Designing an antibody Fv against a bacterial carrier domain

A glutamate on a short loop between two helices lies in the middle of this site, within reach of both antibody chains. The target is a carrier domain-containing protein from the Terrabacteria group. All structures here are computed rather than measured, as is every verdict on whether binding rises, falls or holds.

Target: MSLLARVTFCLCSQFMGSQSMSSVLDRITQLIDENLEVDGQPLGRPLDIDINIADAGVPSGDIIAFWKLVNEEFGIEISGEDFAELLTVRSLIKYLETHAG

Starting Fv: VH: EVQLQESGPSLVKPSQTLSLTCSVTGDSVTSYHRSWIRKFPGNKLEYMGYISPKGVTKYHPSLKSRISITRDTSKNQYYLQLNSVTTEDTATYYCARHPFDYWGQGTSVTVSS VL: DIVLTQSPATLSVTPGDSVSLSCRASQSIQTILHWYQQKSHESPRLLIKYASELESGIPSRFSGSGSGTDFTLSINSVETEDFGMYFCQQTYKFPFTFGGGTKLEIK

Numbering runs sequentially along each chain, not by an antibody scheme. Each variant is made from, and compared with, the best design so far, called the incumbent.

1. Light-chain K93Q gives a large predicted loss. Lys93 in CDR-L3 lies against target Glu81, and with glutamine there the Fv has no reliable modelled placement. Removing a positive charge beside an acidic residue may contribute, though this contact hardly explains so large an effect. The starting design stays.

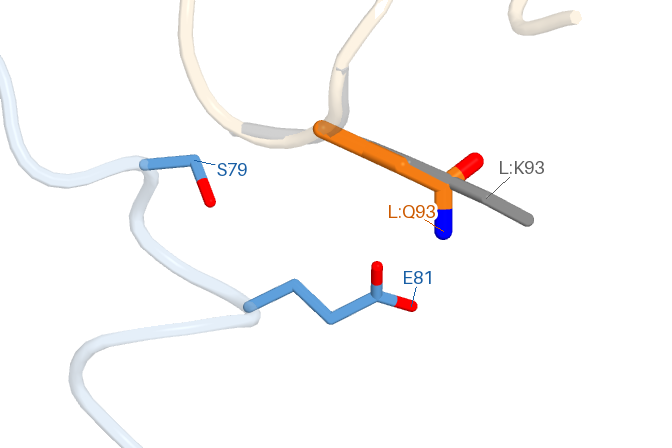
Light-chain K93Q overlaid on the earlier pose near target Ser79 and Glu81, with the old side chain gray, the new one orange and target residues blue. Dashes in these pictures mark polar contacts in a single prediction; the text counts only contacts that most of the models share.

2. Heavy-chain S31T with Y32D is predicted to be severely damaging. In CDR-H1, Ser31 only grazes target Phe74 and Gly75, while Tyr32 covers Gly75. No dependable complex emerges for the variant. A short, charged aspartate is probably a poor cover for glycine backbone, but the two replacements cannot be separated, and both are dropped.

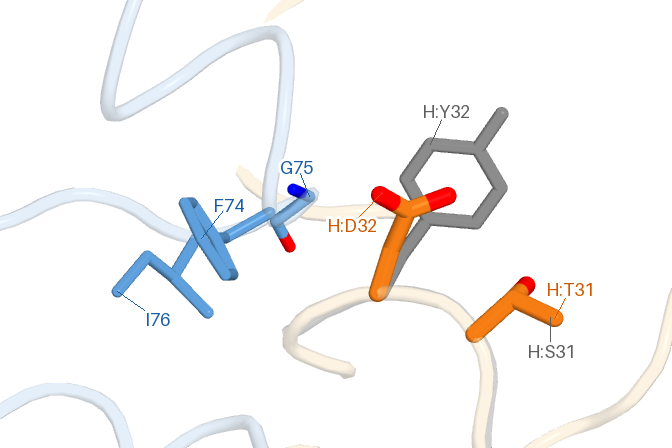
Heavy-chain S31T and Y32D overlaid on the earlier pose, with target Phe74, Gly75 and Ile76.

3. Pairing light-chain I32E with Y92F brings a large predicted loss. Ile32 rests against target Trp67, and Tyr92 makes backbone hydrogen bonds with target Gly80 and Glu81. The variant has no convincing pose and is discarded. Phenylalanine can make the same backbone bonds, so the charge introduced beside the tryptophan is the likelier cause, although it is not isolated.

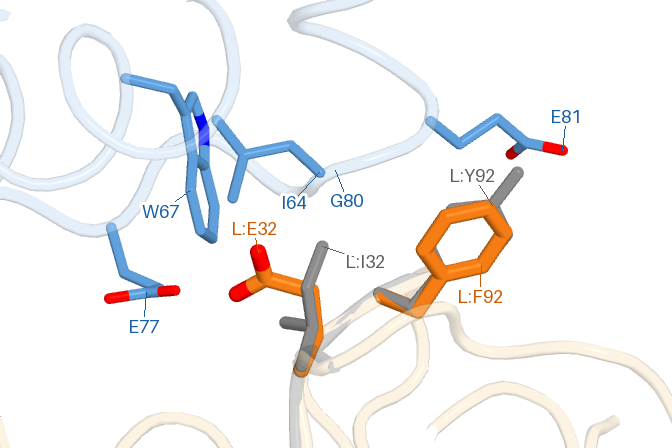
Light-chain I32E and Y92F overlaid on the earlier pose, with target Trp67, Gly80 and Glu81.

4. Heavy-chain P99M with light-chain Q30W yields a predicted gain and becomes the incumbent. Trp30 settles against target Ile64, which glutamine only brushed, and Met99 just reaches target Glu77, where proline had no lasting contact. Light-chain Lys93 also gains a salt bridge to target Glu81. A broad ring suits a hydrophobic helix surface, but either replacement could be responsible.

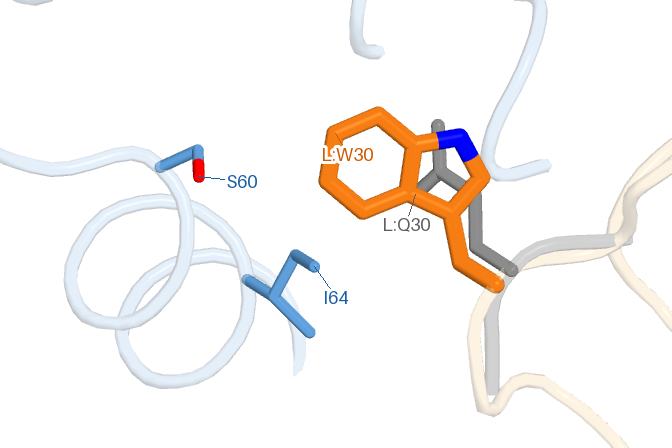
Light-chain Q30W beside target Ser60 and Ile64.

5. Light-chain E53K plus F96Y is predicted to be strongly damaging. Glu53 forms a salt bridge with target Lys68, and Phe96 lies over target Glu77 and Ser79. The variant cannot be placed with confidence. Lys53 would turn attraction into repulsion, and the added hydroxyl may crowd the target loop. Neither is kept.

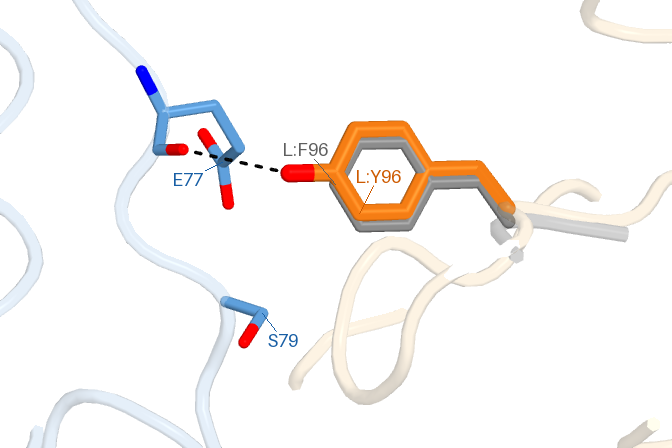
Light-chain F96Y beside target Glu77 and Ser79.

6. Light-chain Y92P produces a large predicted loss and is rejected. Proline retains backbone hydrogen bonds to target Gly80 and Glu81 but gives up tyrosine's packing against them. Light-chain Tyr50 also leaves target Trp67, and heavy-chain Lys54 loses its bond to the target Glu97 backbone. Backbone pairing alone seems insufficient here, and proline's rigidity may shift the wider fit.

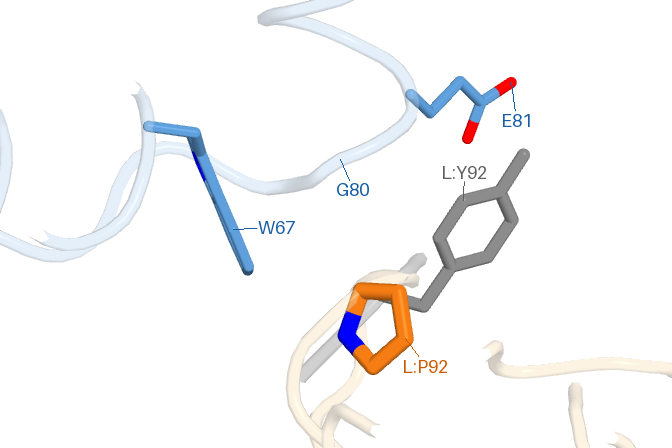
Light-chain Y92P with target Trp67, Gly80 and Glu81.

7. Light-chain T91I with Y92F is predicted to be advantageous, and both carry forward. Ile91 gives up threonine's hydrogen bond to target Glu77 but stays against it and adds a backbone bond to target Gly80. Phe92 preserves tyrosine's contacts, suggesting the hydroxyl is dispensable. Heavy-chain His98 gains a bond to the target Asn71 backbone and light-chain Trp30 reaches target Ala84, while the light-chain Lys93 salt bridge lapses. Better overall seating may outweigh the lost polar contacts.

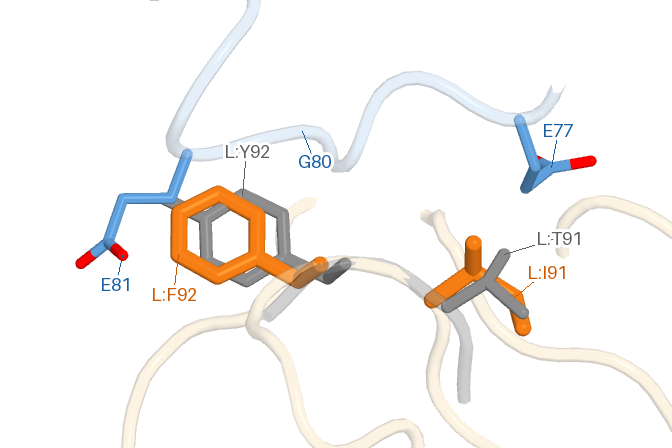
Light-chain T91I and Y92F with target Glu77, Gly80 and Glu81.

8. The reversion heavy-chain M99P causes a large predicted loss, so methionine stays. Met99 only skims target Glu72 and Glu77. Proline loses even that, and neighboring His98 loses its bond to the target Asn71 backbone. Such light contacts suggest that the effect comes through CDR-H3 shape, which proline would constrain.

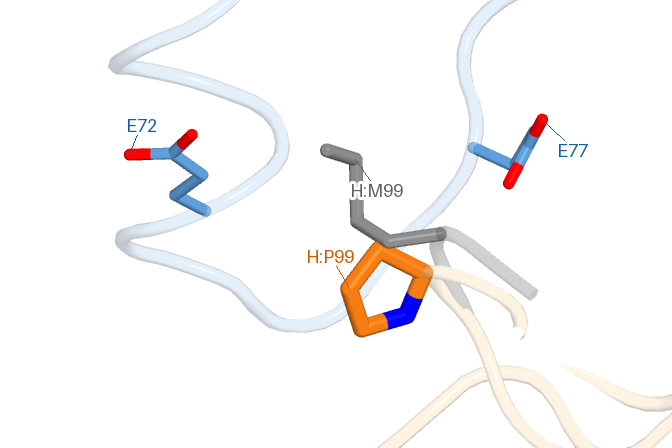
Heavy-chain M99P near target Glu72 and Glu77.

9. Light-chain I91V with F94Y is predicted to be tolerated, with no clear change, and the incumbent stands. Valine keeps the contact with target Glu77 and the backbone bond to Gly80, while either ring at position 94 merely brushes target Ser79. Light-chain Lys93 regains its salt bridge as Trp30 slips off target Ala84. Either branched aliphatic residue seems to fit position 91.

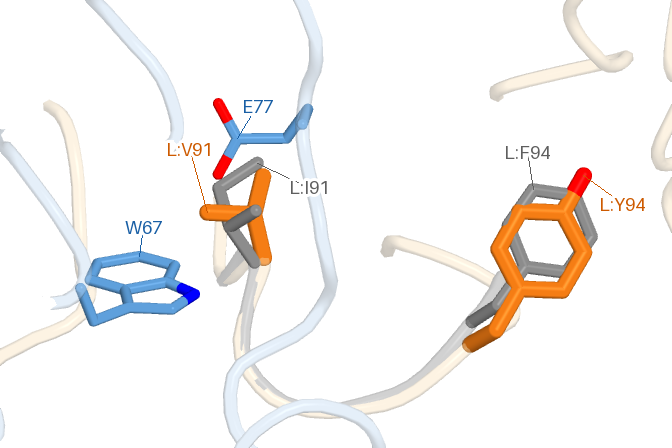
Light-chain I91V and F94Y with target Trp67 and Glu77.

10. A large predicted loss follows light-chain Y50W with F92L. Tyr50 lies along target Trp67 and Lys68, and Phe92 covers target Gly80 and Glu81. The variant yields no trustworthy pose and is dropped. Tryptophan may be too bulky against the helix, or leucine a poor substitute for a flat ring.

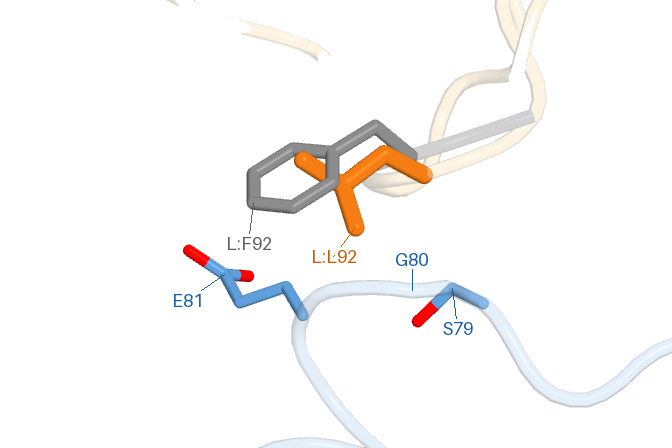
Light-chain F92L overlaid on the earlier pose, with target Ser79, Gly80 and Glu81.

11. Light-chain I91Y with F94D is predicted to be highly damaging. Ile91 sits against target Glu77, while Phe94 is at the margin near target Ser79. No reliable complex is modelled, and neither replacement is retained. Tyrosine may overfill a space that accepts threonine, valine and isoleucine, and aspartate adds negative charge near an already acidic stretch.

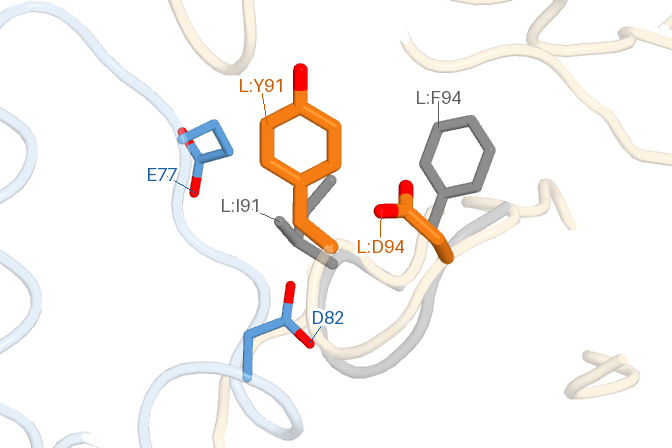
Light-chain I91Y and F94D overlaid on the earlier pose, with target Glu77 and Asp82.

12. Heavy-chain Y32M leaves predicted binding about level, so tyrosine remains. Methionine covers target Gly75 too, suggesting that a ring is not required. Heavy-chain His98 and Met99 gain hydrogen bonds to target Glu77, and His98 leans on target Asn71, while light-chain Trp30 loses target Ala84. Extra hydrogen bonds need not add up to a better design.

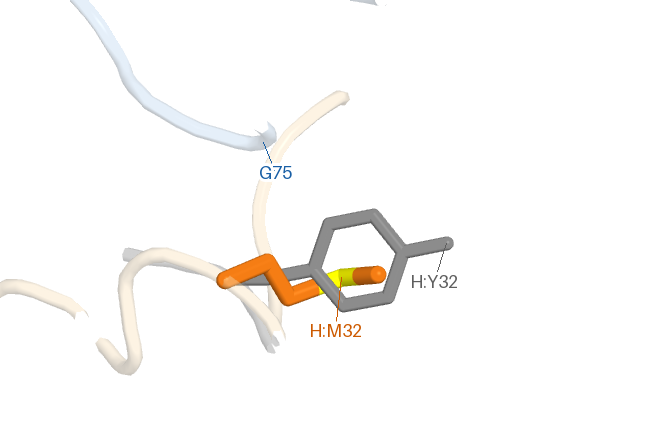
Heavy-chain Y32M beside target Gly75.

13. With heavy-chain P53K, the predicted loss is large. Pro53 in CDR-H2 nestles against target Ile76 and Ala100, and the lysine variant finds no convincing placement. A long, charged side chain is probably ill suited to this small nonpolar patch. Proline stays.

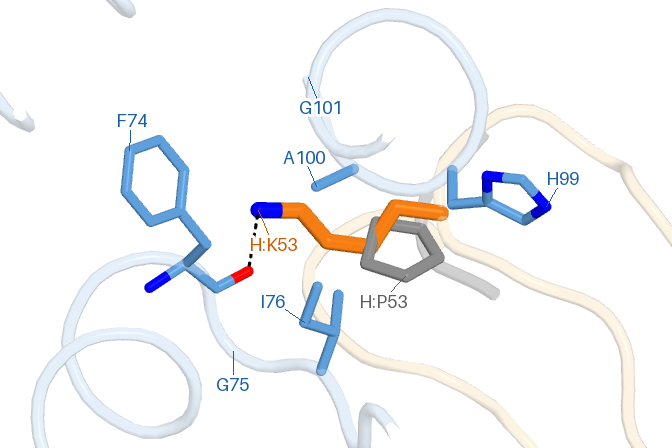
Heavy-chain P53K with target Phe74, Ile76 and Ala100.

14. Heavy-chain H33Y is predicted to be severely damaging and is set aside. His33 lies along target Ile76 and Glu77, hydrogen bonding to the backbone at Gly75 and Glu77. With tyrosine the pose becomes uncertain. The larger ring likely cannot reproduce histidine's bonding geometry so close to the loop.

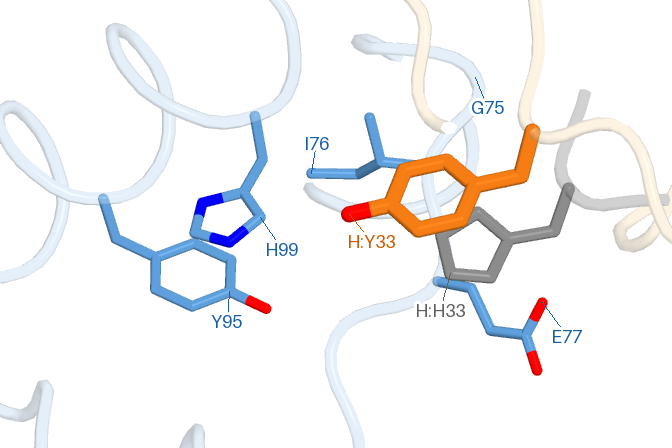
Heavy-chain H33Y with target Gly75, Ile76 and Glu77.

15. Heavy-chain P53Q with light-chain Y50H gives a predicted loss, and the incumbent holds. Gln53 bonds to the target backbone at Phe74, Gly75 and His99 and still touches Ala100, but loses Ile76. His50 keeps tyrosine's contacts with target Trp67 and Lys68. Heavy-chain Phe100 now meets target Glu77, while light-chain Trp30 leaves target Ala84. The new polar bonds may not repay the lost nonpolar contact, though the smaller ring at 50 could also matter.

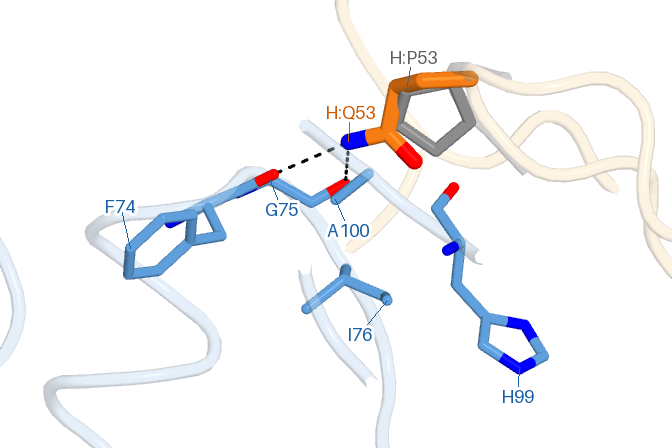
Heavy-chain P53Q with target Phe74, Gly75, Ile76, His99 and Ala100.

16. Heavy-chain F100R brings a predicted gain and joins the incumbent. Phe100 has no persistent target contact, whereas arginine forms a salt bridge with target Glu77. Heavy-chain His98 gives up its contact with that glutamate and its bonds to the target backbone at Asn71 and Ile76. Giving the central carboxylate a positive partner appears to be worth that cost.

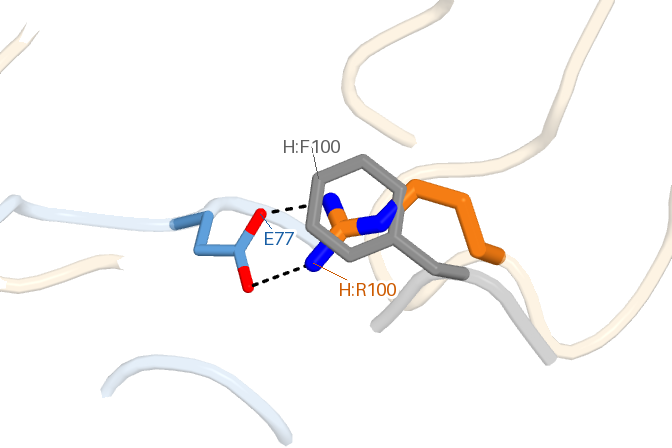
Heavy-chain F100R beside target Glu77.

17. Light-chain I32G is predicted to be advantageous and is kept. Isoleucine presses against target Trp67, which glycine scarcely reaches. Meanwhile heavy-chain His98 recovers its bonds to the target backbone at Asn71 and Ile76, and heavy-chain Met99 settles on target Glu72. Removing bulk may let the Fv seat better, without the charge that glutamate brought to this position.

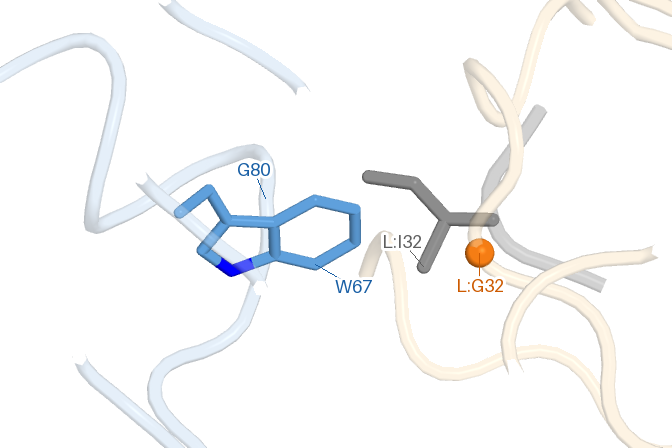
Light-chain I32G with target Trp67 and Gly80.

Variant 17 is the best overall, with a confidently modelled interface and a large predicted gain over the start. It carries heavy-chain P99M and F100R and light-chain Q30W, I32G, T91I and Y92F.

Final Fv: VH: EVQLQESGPSLVKPSQTLSLTCSVTGDSVTSYHRSWIRKFPGNKLEYMGYISPKGVTKYHPSLKSRISITRDTSKNQYYLQLNSVTTEDTATYYCARHMRDYWGQGTSVTVSS VL: DIVLTQSPATLSVTPGDSVSLSCRASQSIWTGLHWYQQKSHESPRLLIKYASELESGIPSRFSGSGSGTDFTLSINSVETEDFGMYFCQQIFKFPFTFGGGTKLEIK

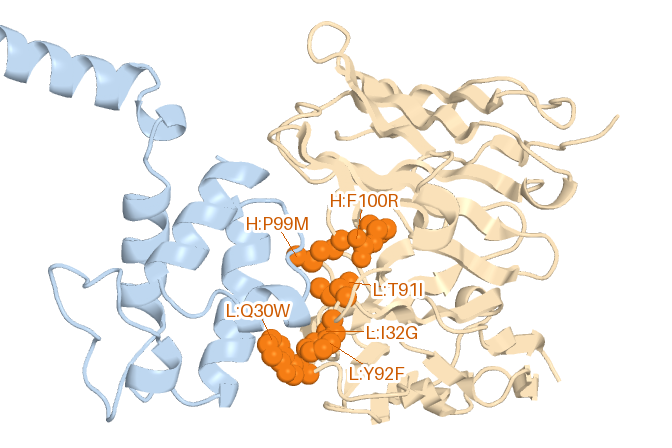
The final complex, with the target pale blue, the binder pale orange and side chains that differ from the start as orange spheres.

The predictions favor a binder that surrounds target Glu77 and hydrogen bonds to the backbone on either side. Heavy-chain Arg100 supplies the countercharge, while heavy-chain His33 and His98 hold the backbone, apparently helped by methionine at 99. On the light chain, a branched aliphatic residue at 91 and an aromatic ring at 92 continue that grip through target Gly80 and Glu81.

Along the target helix bearing Ile64 and Trp67, the favored light-chain combination is a large ring at 30, glycine at 32 and tyrosine at 50, with an acid at 53 facing target Lys68. Lysine is preferred at light-chain 93, beside target Glu81. On the heavy chain, tyrosine or methionine at 32 covers target Gly75, and proline at 53 fits target Ile76 and Ala100.

The predictions disfavor proline at light-chain 92 or heavy-chain 99, tyrosine at heavy-chain 33, lysine at heavy-chain 53 and glutamine at light-chain 93. New acidic residues, a reversed charge at light-chain 53 and extra bulk at light-chain 50 or 91 also look risky, though that evidence comes only from paired replacements.